The target was a cyclophilin TM1367-like domain-containing protein from Fonsibacter, possibly a single domain of it.

Target sequence: MLLKFDNFEIKLNLDKSETALKLAKLSSFKAQINTWGEEIYFETTNLGIKPDKNARDIVTFGEVAYWCEGHSIAIGFGKTPVSIDNEIRLVSKVNVFATFFTSAKILNNLKKLDNNHRVNVIM

Starting antibody Fv, numbered sequentially along each chain: VH: QVQLVQSGAEVKKPGSSVKVSCKASGYNLSLLRTHWVRQAPGQGLEWIGYIYPYKGKIEYNQNFKDKATITADESTNTAYMELSSLRSEDTAFYFCARETPHRFYWGQGTTVTVSS VL: DIQLTQSPSSLSASVGDRVTMSCKSSQSLNGDGGTPPRLAWYQQKPGKAPKLLIYWASNLESGVPSRFSGSGSGTDFTLTISSLQPEDIATYYCHQSISGVTFGGGTKLEIK

Predicted structure:
Amino acid sequence: MLLKFDNFEIKLNLDKSETALKLAKLSSFKAQINTWGEEIYFETTNLGIKPDKNARDIVTFGEVAYWCEGHSIAIGFGKTPVSIDNEIRLVSKVNVFATFFTSAKILNNLKKLDNNHRVNVIM
Amino acid sequence: QVQLVQSGAEVKKPGSSVKVSCKASGYNLSLLRTHWVRQAPGQGLEWIGYIYPYKGKIEYNQNFKDKATITADESTNTAYMELSSLRSEDTAFYFCARETPHRFYWGQGTTVTVSS
Amino acid sequence: DIQLTQSPSSLSASVGDRVTMSCKSSQSLNGDGGTPPRLAWYQQKPGKAPKLLIYWASNLESGVPSRFSGSGSGTDFTLTISSLQPEDIATYYCHQSISGVTFGGGTKLEIK
């Protein structure tokens, strides 16, 4: 799974979770970017994905998560409205299903995204 | 505790202005969108605009562009909406709301009454 | 600008009835690639802030009774109450957040 943005891209390394397996079956699609502090998220079709036993609301930069209530793929890369100290805290518990190789260049590009940008999700 | 508390009711004369406050507790107001919505008596909900301090963005409903000014004070974690040149048709209940990824969480509302 | 038109403007029904109400959008609310439409349904009682019932056309918000359901895509959306209860007396609003924010004009629900 490749996330392609206007000026950069992120290659996802999917794990073996049920969430990752379901998401791996999607056809390629395009979505509007949403932000909530230093988090981006974008919607998928409803795949019936539910919180798994390892679901958590704190993530690290380089993790990619699925927010089940919102049917969304999310990447946290810094403070959100509900963060304490330097934690990356999402609105609710999420299923981490992938990782990616981080860099300062990727971080800086993520910080520039807002809701007039789109992602092309390539399978 | 996450809270969004608005300033109290206002009674104003036509031609004056009013500034309604919306104080956030338990979250960082700078890192999300805070919206303003009004509801005239017996009428529906009408979106006024939002402020998103982290992105440096303010957006208005075109109908309120010359009526409303939305600001925020990050040091007090408070959003404001000022209405200018008040008319009787500005009499309404005014809400602020914080945006989370799929929903709004609303303040308690502020009544603004414009009468002579 | 996206306009939302709700119908009917008012509705009278008996306890236990199946109730439906409509929201029509001036533009498609469908997301690219089959993503859910960003159409929500709110319930509002006098003097209270709106309460979310349904988000993204058909998703039931946590703690909302299962008698509430939403359906639709494109420009046409429906809120359904499968068996009307006395506490469901309220005004119902649809809401879009694709481009700015728009609310429909509301459907006022009363008991016969």

All structures and binding changes described here were computed predictions, with nothing measured in the laboratory.

The starting Fv served as the template until a design outranked it. The first design carried heavy Y52N, replacing a CDR-H2 tyrosine that hydrogen-bonded to target T35 and the G37 backbone. Predicted affinity was far lower, and the edit was dropped. No reliable pose emerged, but asparagine was probably too short to make those bonds.

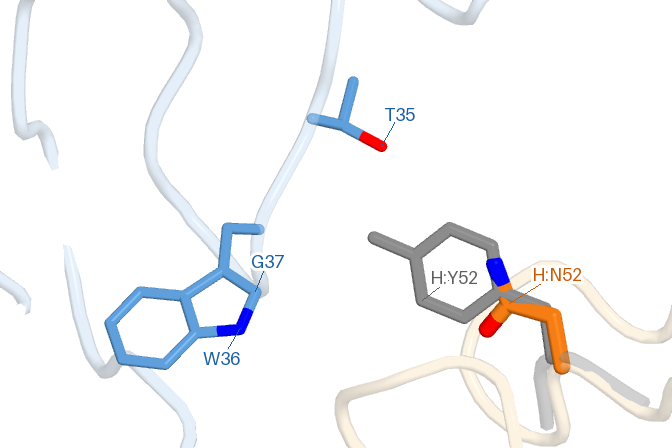
Heavy Y52N near target T35, W36 and G37, with the old side chain gray, the new one orange and target residues blue. Only one of the repeated predictions is pictured each time, with dashes for its possible hydrogen bonds; only those that persist from model to model count as bonds in the text.

Light I98F altered a CDR-L3 residue that only grazed target Q32. The edit was predicted to be harmless but was not kept. Phenylalanine also just brushed Q32, suggesting that this position contributed little.

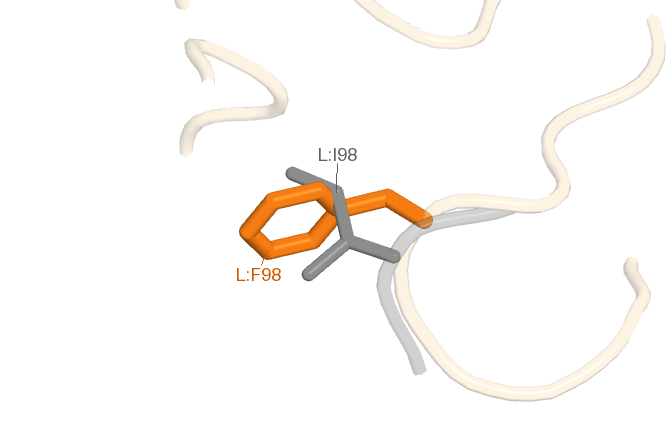
Light I98F, with no target residue close enough to draw.

Light P37R replaced a CDR-L1 proline that had no stable contact with the target. The design ranked higher and became the template. Arginine lay against target E43 and G70, forming a salt bridge with the former and a hydrogen bond to the backbone of the latter. Its reach and positive charge likely suited this acidic patch.

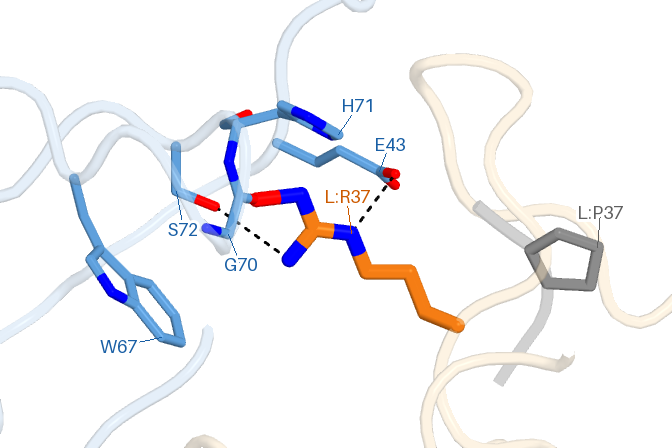
Light P37R near target E43, W67, G70, H71 and S72, with the old binder laid onto the new pose.

In CDR-H3, heavy P101N changed a proline nestled against target W36, Y41, W67 and V91. The calculation strongly disfavored it, and the template stood. Asparagine still touched Y41 and W67, hydrogen-bonding to Y41, but lost W36 and V91. A flexible polar residue was probably a poor substitute for a rigid ring in this hydrophobic site.

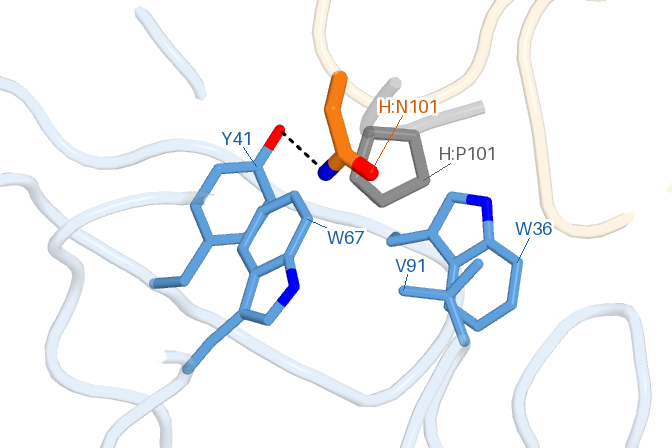
Heavy P101N among target W36, Y41, W67 and V91.

The next design paired heavy L32G with light G31D. The CDR-H1 leucine rested on target W36 and P81, while the CDR-L1 glycine skimmed target E43. The rank was essentially unchanged, and neither edit was retained. Glycine gave up most of the leucine's packing, and aspartate put a like charge beside E43. The contacts did not explain why this was tolerated.

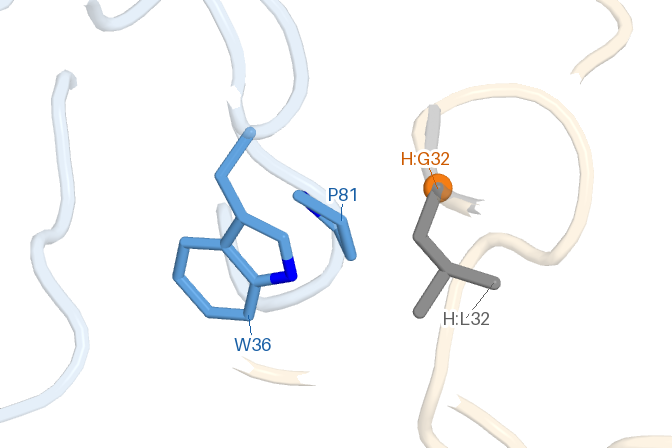
Heavy L32G beside target W36 and P81.

Heavy L31K altered a CDR-H1 leucine that touched target G37, K79, T80 and P81 and shared a backbone hydrogen bond with G37. Predicted affinity stayed about level, so leucine remained. Lysine preserved all of this except the K79 contact and formed a salt bridge with target E38, which lost its hydrogen bond to heavy Y54. Gains and losses may have balanced.

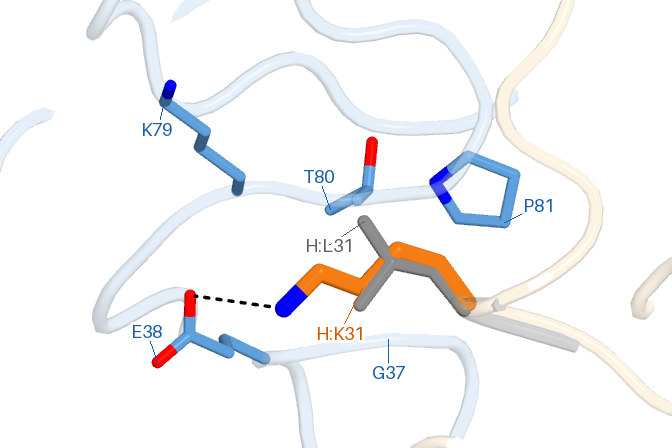
Heavy L31K with target G37, E38, K79, T80 and P81.

Heavy T100I was combined with light R37Q. The CDR-H3 threonine lay against target W36, and the arginine engaged target E43 and G70. This design ranked far lower and was discarded. Isoleucine still touched W36, although heavy E99 and P101 lost their contacts with it, and glutamine made no lasting contact. Losing the arginine's salt bridge was a plausible cause, but the two effects could not be separated.

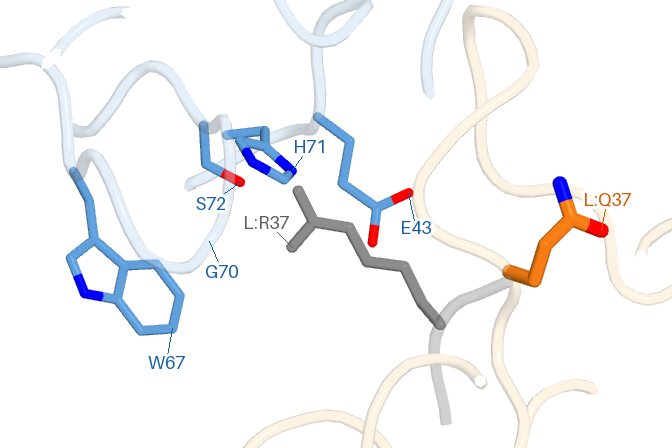
Light R37Q near target E43, W67, G70, H71 and S72.

Heavy N28L changed a CDR-H1 asparagine that rested on target P81 and bonded to it backbone to backbone. The edit was predicted to be helpful and entered the template. Leucine made the same contacts, so these offered no direct explanation, though a nonpolar side chain may have suited the proline ring better.

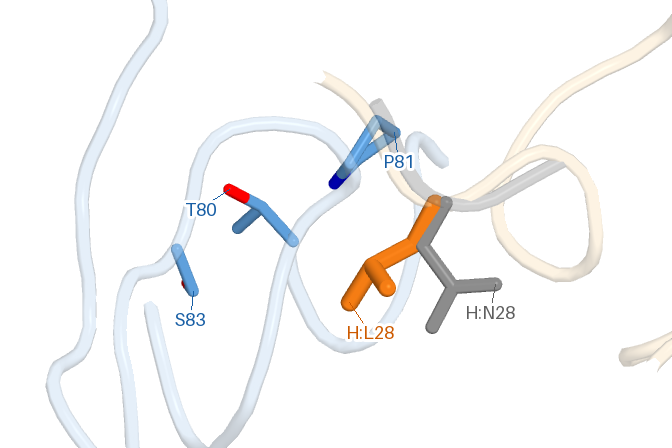
Heavy N28L near target T80, P81 and S83.

Light G33I added a side chain to a CDR-L1 glycine whose backbone hydrogen-bonded to target E43. Predicted affinity was lower, and glycine stayed. Isoleucine pressed against target E43, T44 and T45, but the hydrogen bond disappeared, perhaps because the loop needed a backbone shape that glycine adopts most easily.

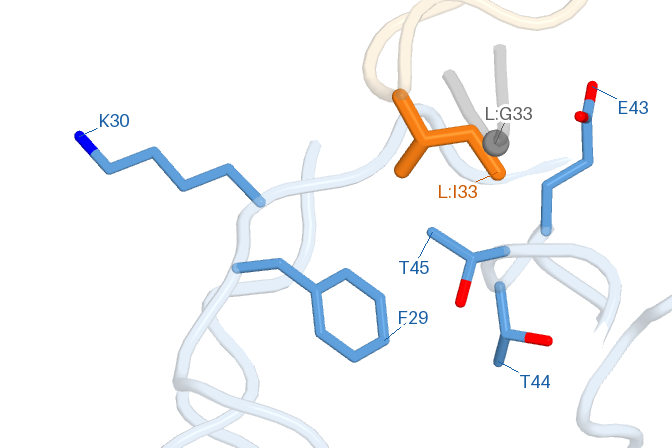
Light G33I with target F29, K30, E43, T44 and T45.

Heavy R33Y replaced a CDR-H1 arginine at the fringe of target T35 and N115. It was predicted to be very harmful and was rejected. Tyrosine scarcely reached N115, while heavy K55 lost its packing on target T35, and heavy E99 and T100 lost their contacts with target W36. The bulky ring may have disturbed the neighboring loops.

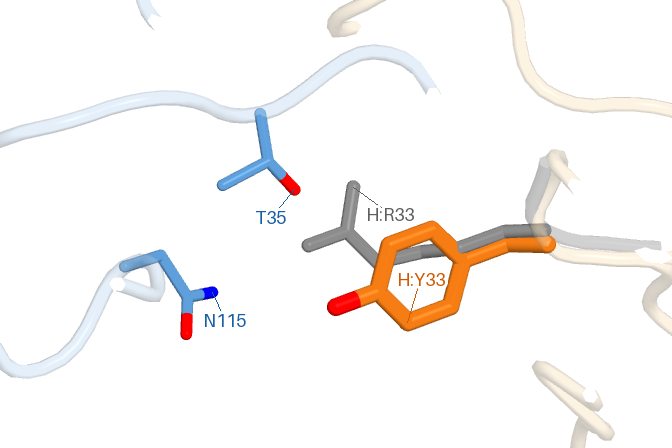
Heavy R33Y near target T35 and N115.

Heavy T100S removed a methyl group from the threonine that lay against target W36. The design ranked about level with the template, which was kept. Serine made only faint contact with W36, suggesting that this packing was dispensable.

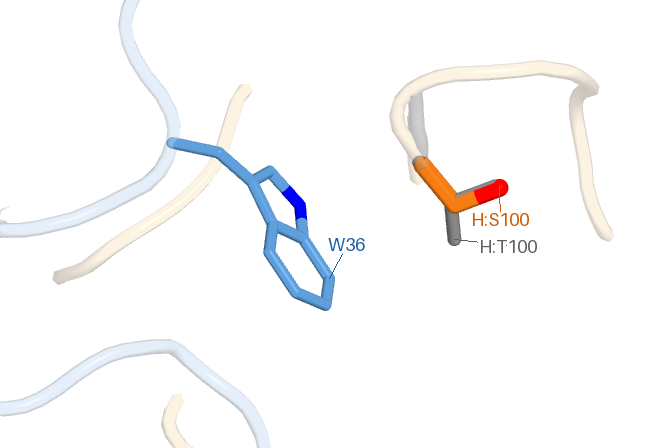
Heavy T100S beside target W36.

Heavy Y27I/H102Y changed two loops. In CDR-H1, Y27 had just grazed target P81, while in CDR-H3, H102 packed against target W67 and V91 and hydrogen-bonded to E69. The calculation favored the pair, which joined the template. Isoleucine settled on target P81 and V82. Tyrosine contacted target W67, E69, V91 and S92, hydrogen-bonding to all but V91. Either the added nonpolar packing or the wider polar network could have been responsible.

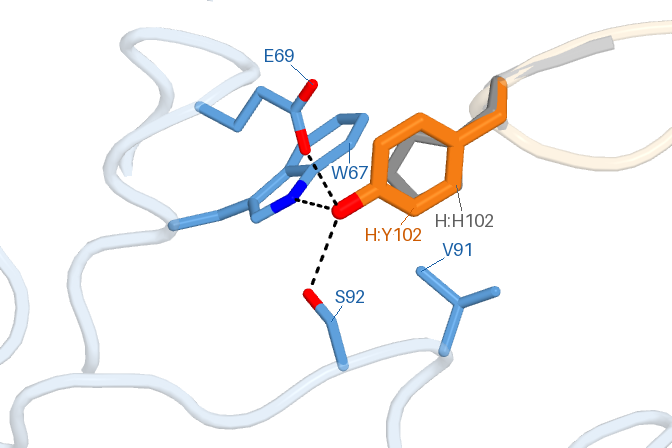
Heavy H102Y with target W67, E69, V91 and S92.

Light G31Y placed an aromatic ring at the glycine that skimmed target E43. Predicted affinity fell sharply, and the edit was not carried forward. Tyrosine contacted target A31, Q32 and E43 and bonded to the Q32 backbone, while light D32 lost its contacts with all three. The same losses had been tolerated in the design containing light G31D, so the ring's bulk was a likelier cause than those losses alone.

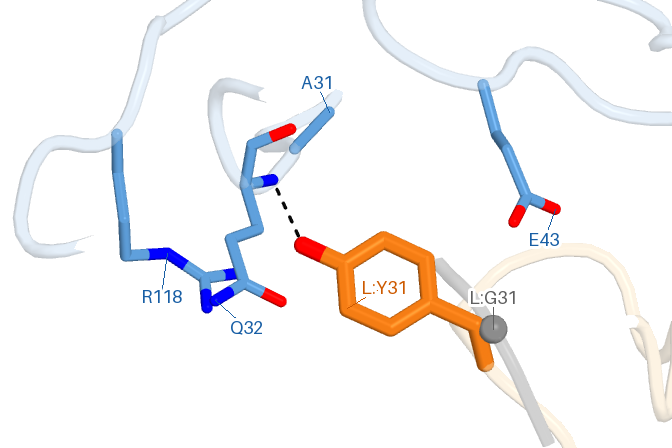
Light G31Y near target A31, Q32, E43 and R118.

Heavy Y54K replaced a CDR-H2 tyrosine lying over target G37 and E38. The design ranked lower and was set aside. Despite its complementary charge, lysine hardly touched E38, so the flat packing surface of the ring probably mattered more.

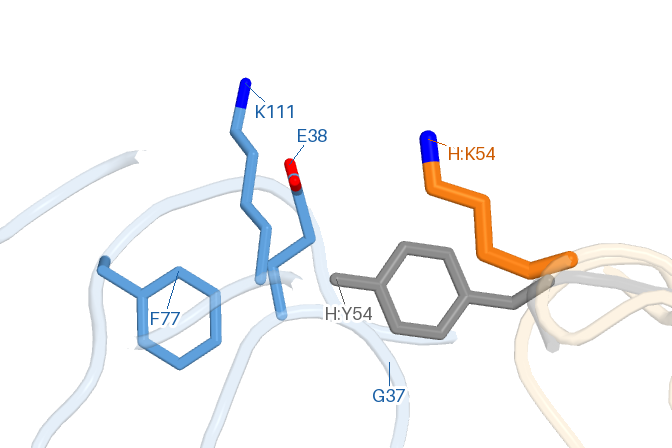
Heavy Y54K near target G37, E38, F77 and K111.

Heavy E99D in CDR-H3 was tested with light G33A. The original residues made backbone hydrogen bonds to target W36 and E43, respectively. The pair was disfavored by the calculation, leaving the template unchanged. Aspartate kept its bond, whereas alanine traded the glycine's bond for packing on target E43 and T45, and heavy Y52 lost its bond to target G37. The resemblance to light G33I suggested a need for glycine, although E99D may have contributed.

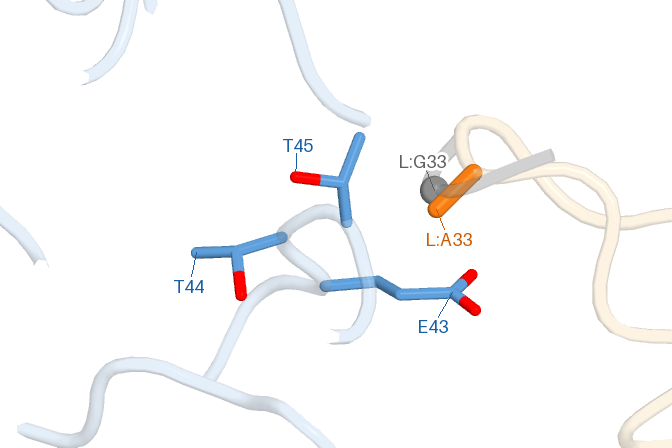
Light G33A beside target E43, T44 and T45.

Heavy L28N/Y102H restored two starting residues, removing the leucine on target P81 and the tyrosine spanning target W67, E69, V91 and S92. Predicted affinity was lower, and both reversions were dropped. Asparagine matched the leucine's contacts, while histidine kept the packing on W67 and V91 but hydrogen-bonded only to S92. The result agreed with the earlier gains without isolating either position.

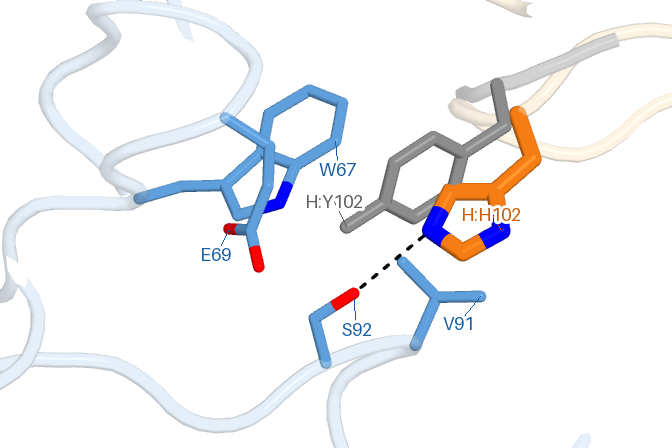
Heavy Y102H with target W67, E69, V91 and S92.

The best design carried heavy Y27I/N28L/H102Y and light P37R. It ranked far higher than the starting Fv and had a confidently predicted interface.

Final sequence: VH: QVQLVQSGAEVKKPGSSVKVSCKASGILLSLLRTHWVRQAPGQGLEWIGYIYPYKGKIEYNQNFKDKATITADESTNTAYMELSSLRSEDTAFYFCARETPYRFYWGQGTTVTVSS VL: DIQLTQSPSSLSASVGDRVTMSCKSSQSLNGDGGTPRRLAWYQQKPGKAPKLLIYWASNLESGVPSRFSGSGSGTDFTLTISSLQPEDIATYYCHQSISGVTFGGGTKLEIK

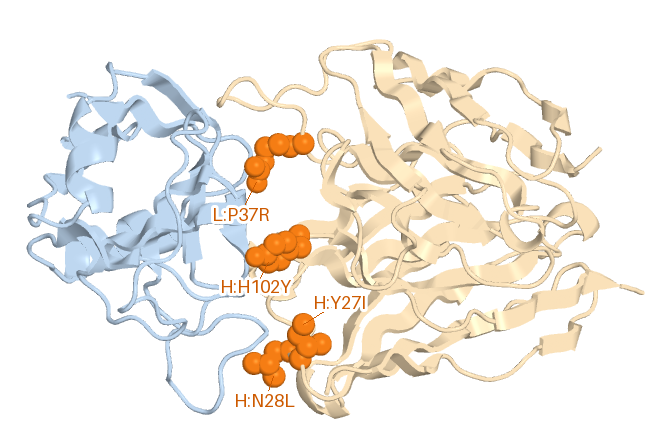
The whole final complex, with the target pale blue, the binder pale orange and side chains differing from the start as orange spheres.

Overall, the predictions favored a compact nonpolar ring, heavy P101, against target W36, Y41, W67 and V91, and tyrosines at heavy 52 and 54 along target T35, G37 and E38. They also favored a long cationic side chain at light 37 facing target E43, leucine at heavy 28 on target P81, and the original arginine at heavy 33. Aliphatic heavy I27 on target P81 and V82 and hydrogen-bonding heavy Y102 near target E69 and S92 were favored as a pair.

The changes to avoid were asparagine at heavy 52 or 101, lysine at heavy 54, a bulky ring at heavy 33 or light 31, and probably any replacement of light G33. Extra contacts were not enough to raise predicted affinity where they displaced the backbone hydrogen bonds of CDR-L1 to target Q32 or E43.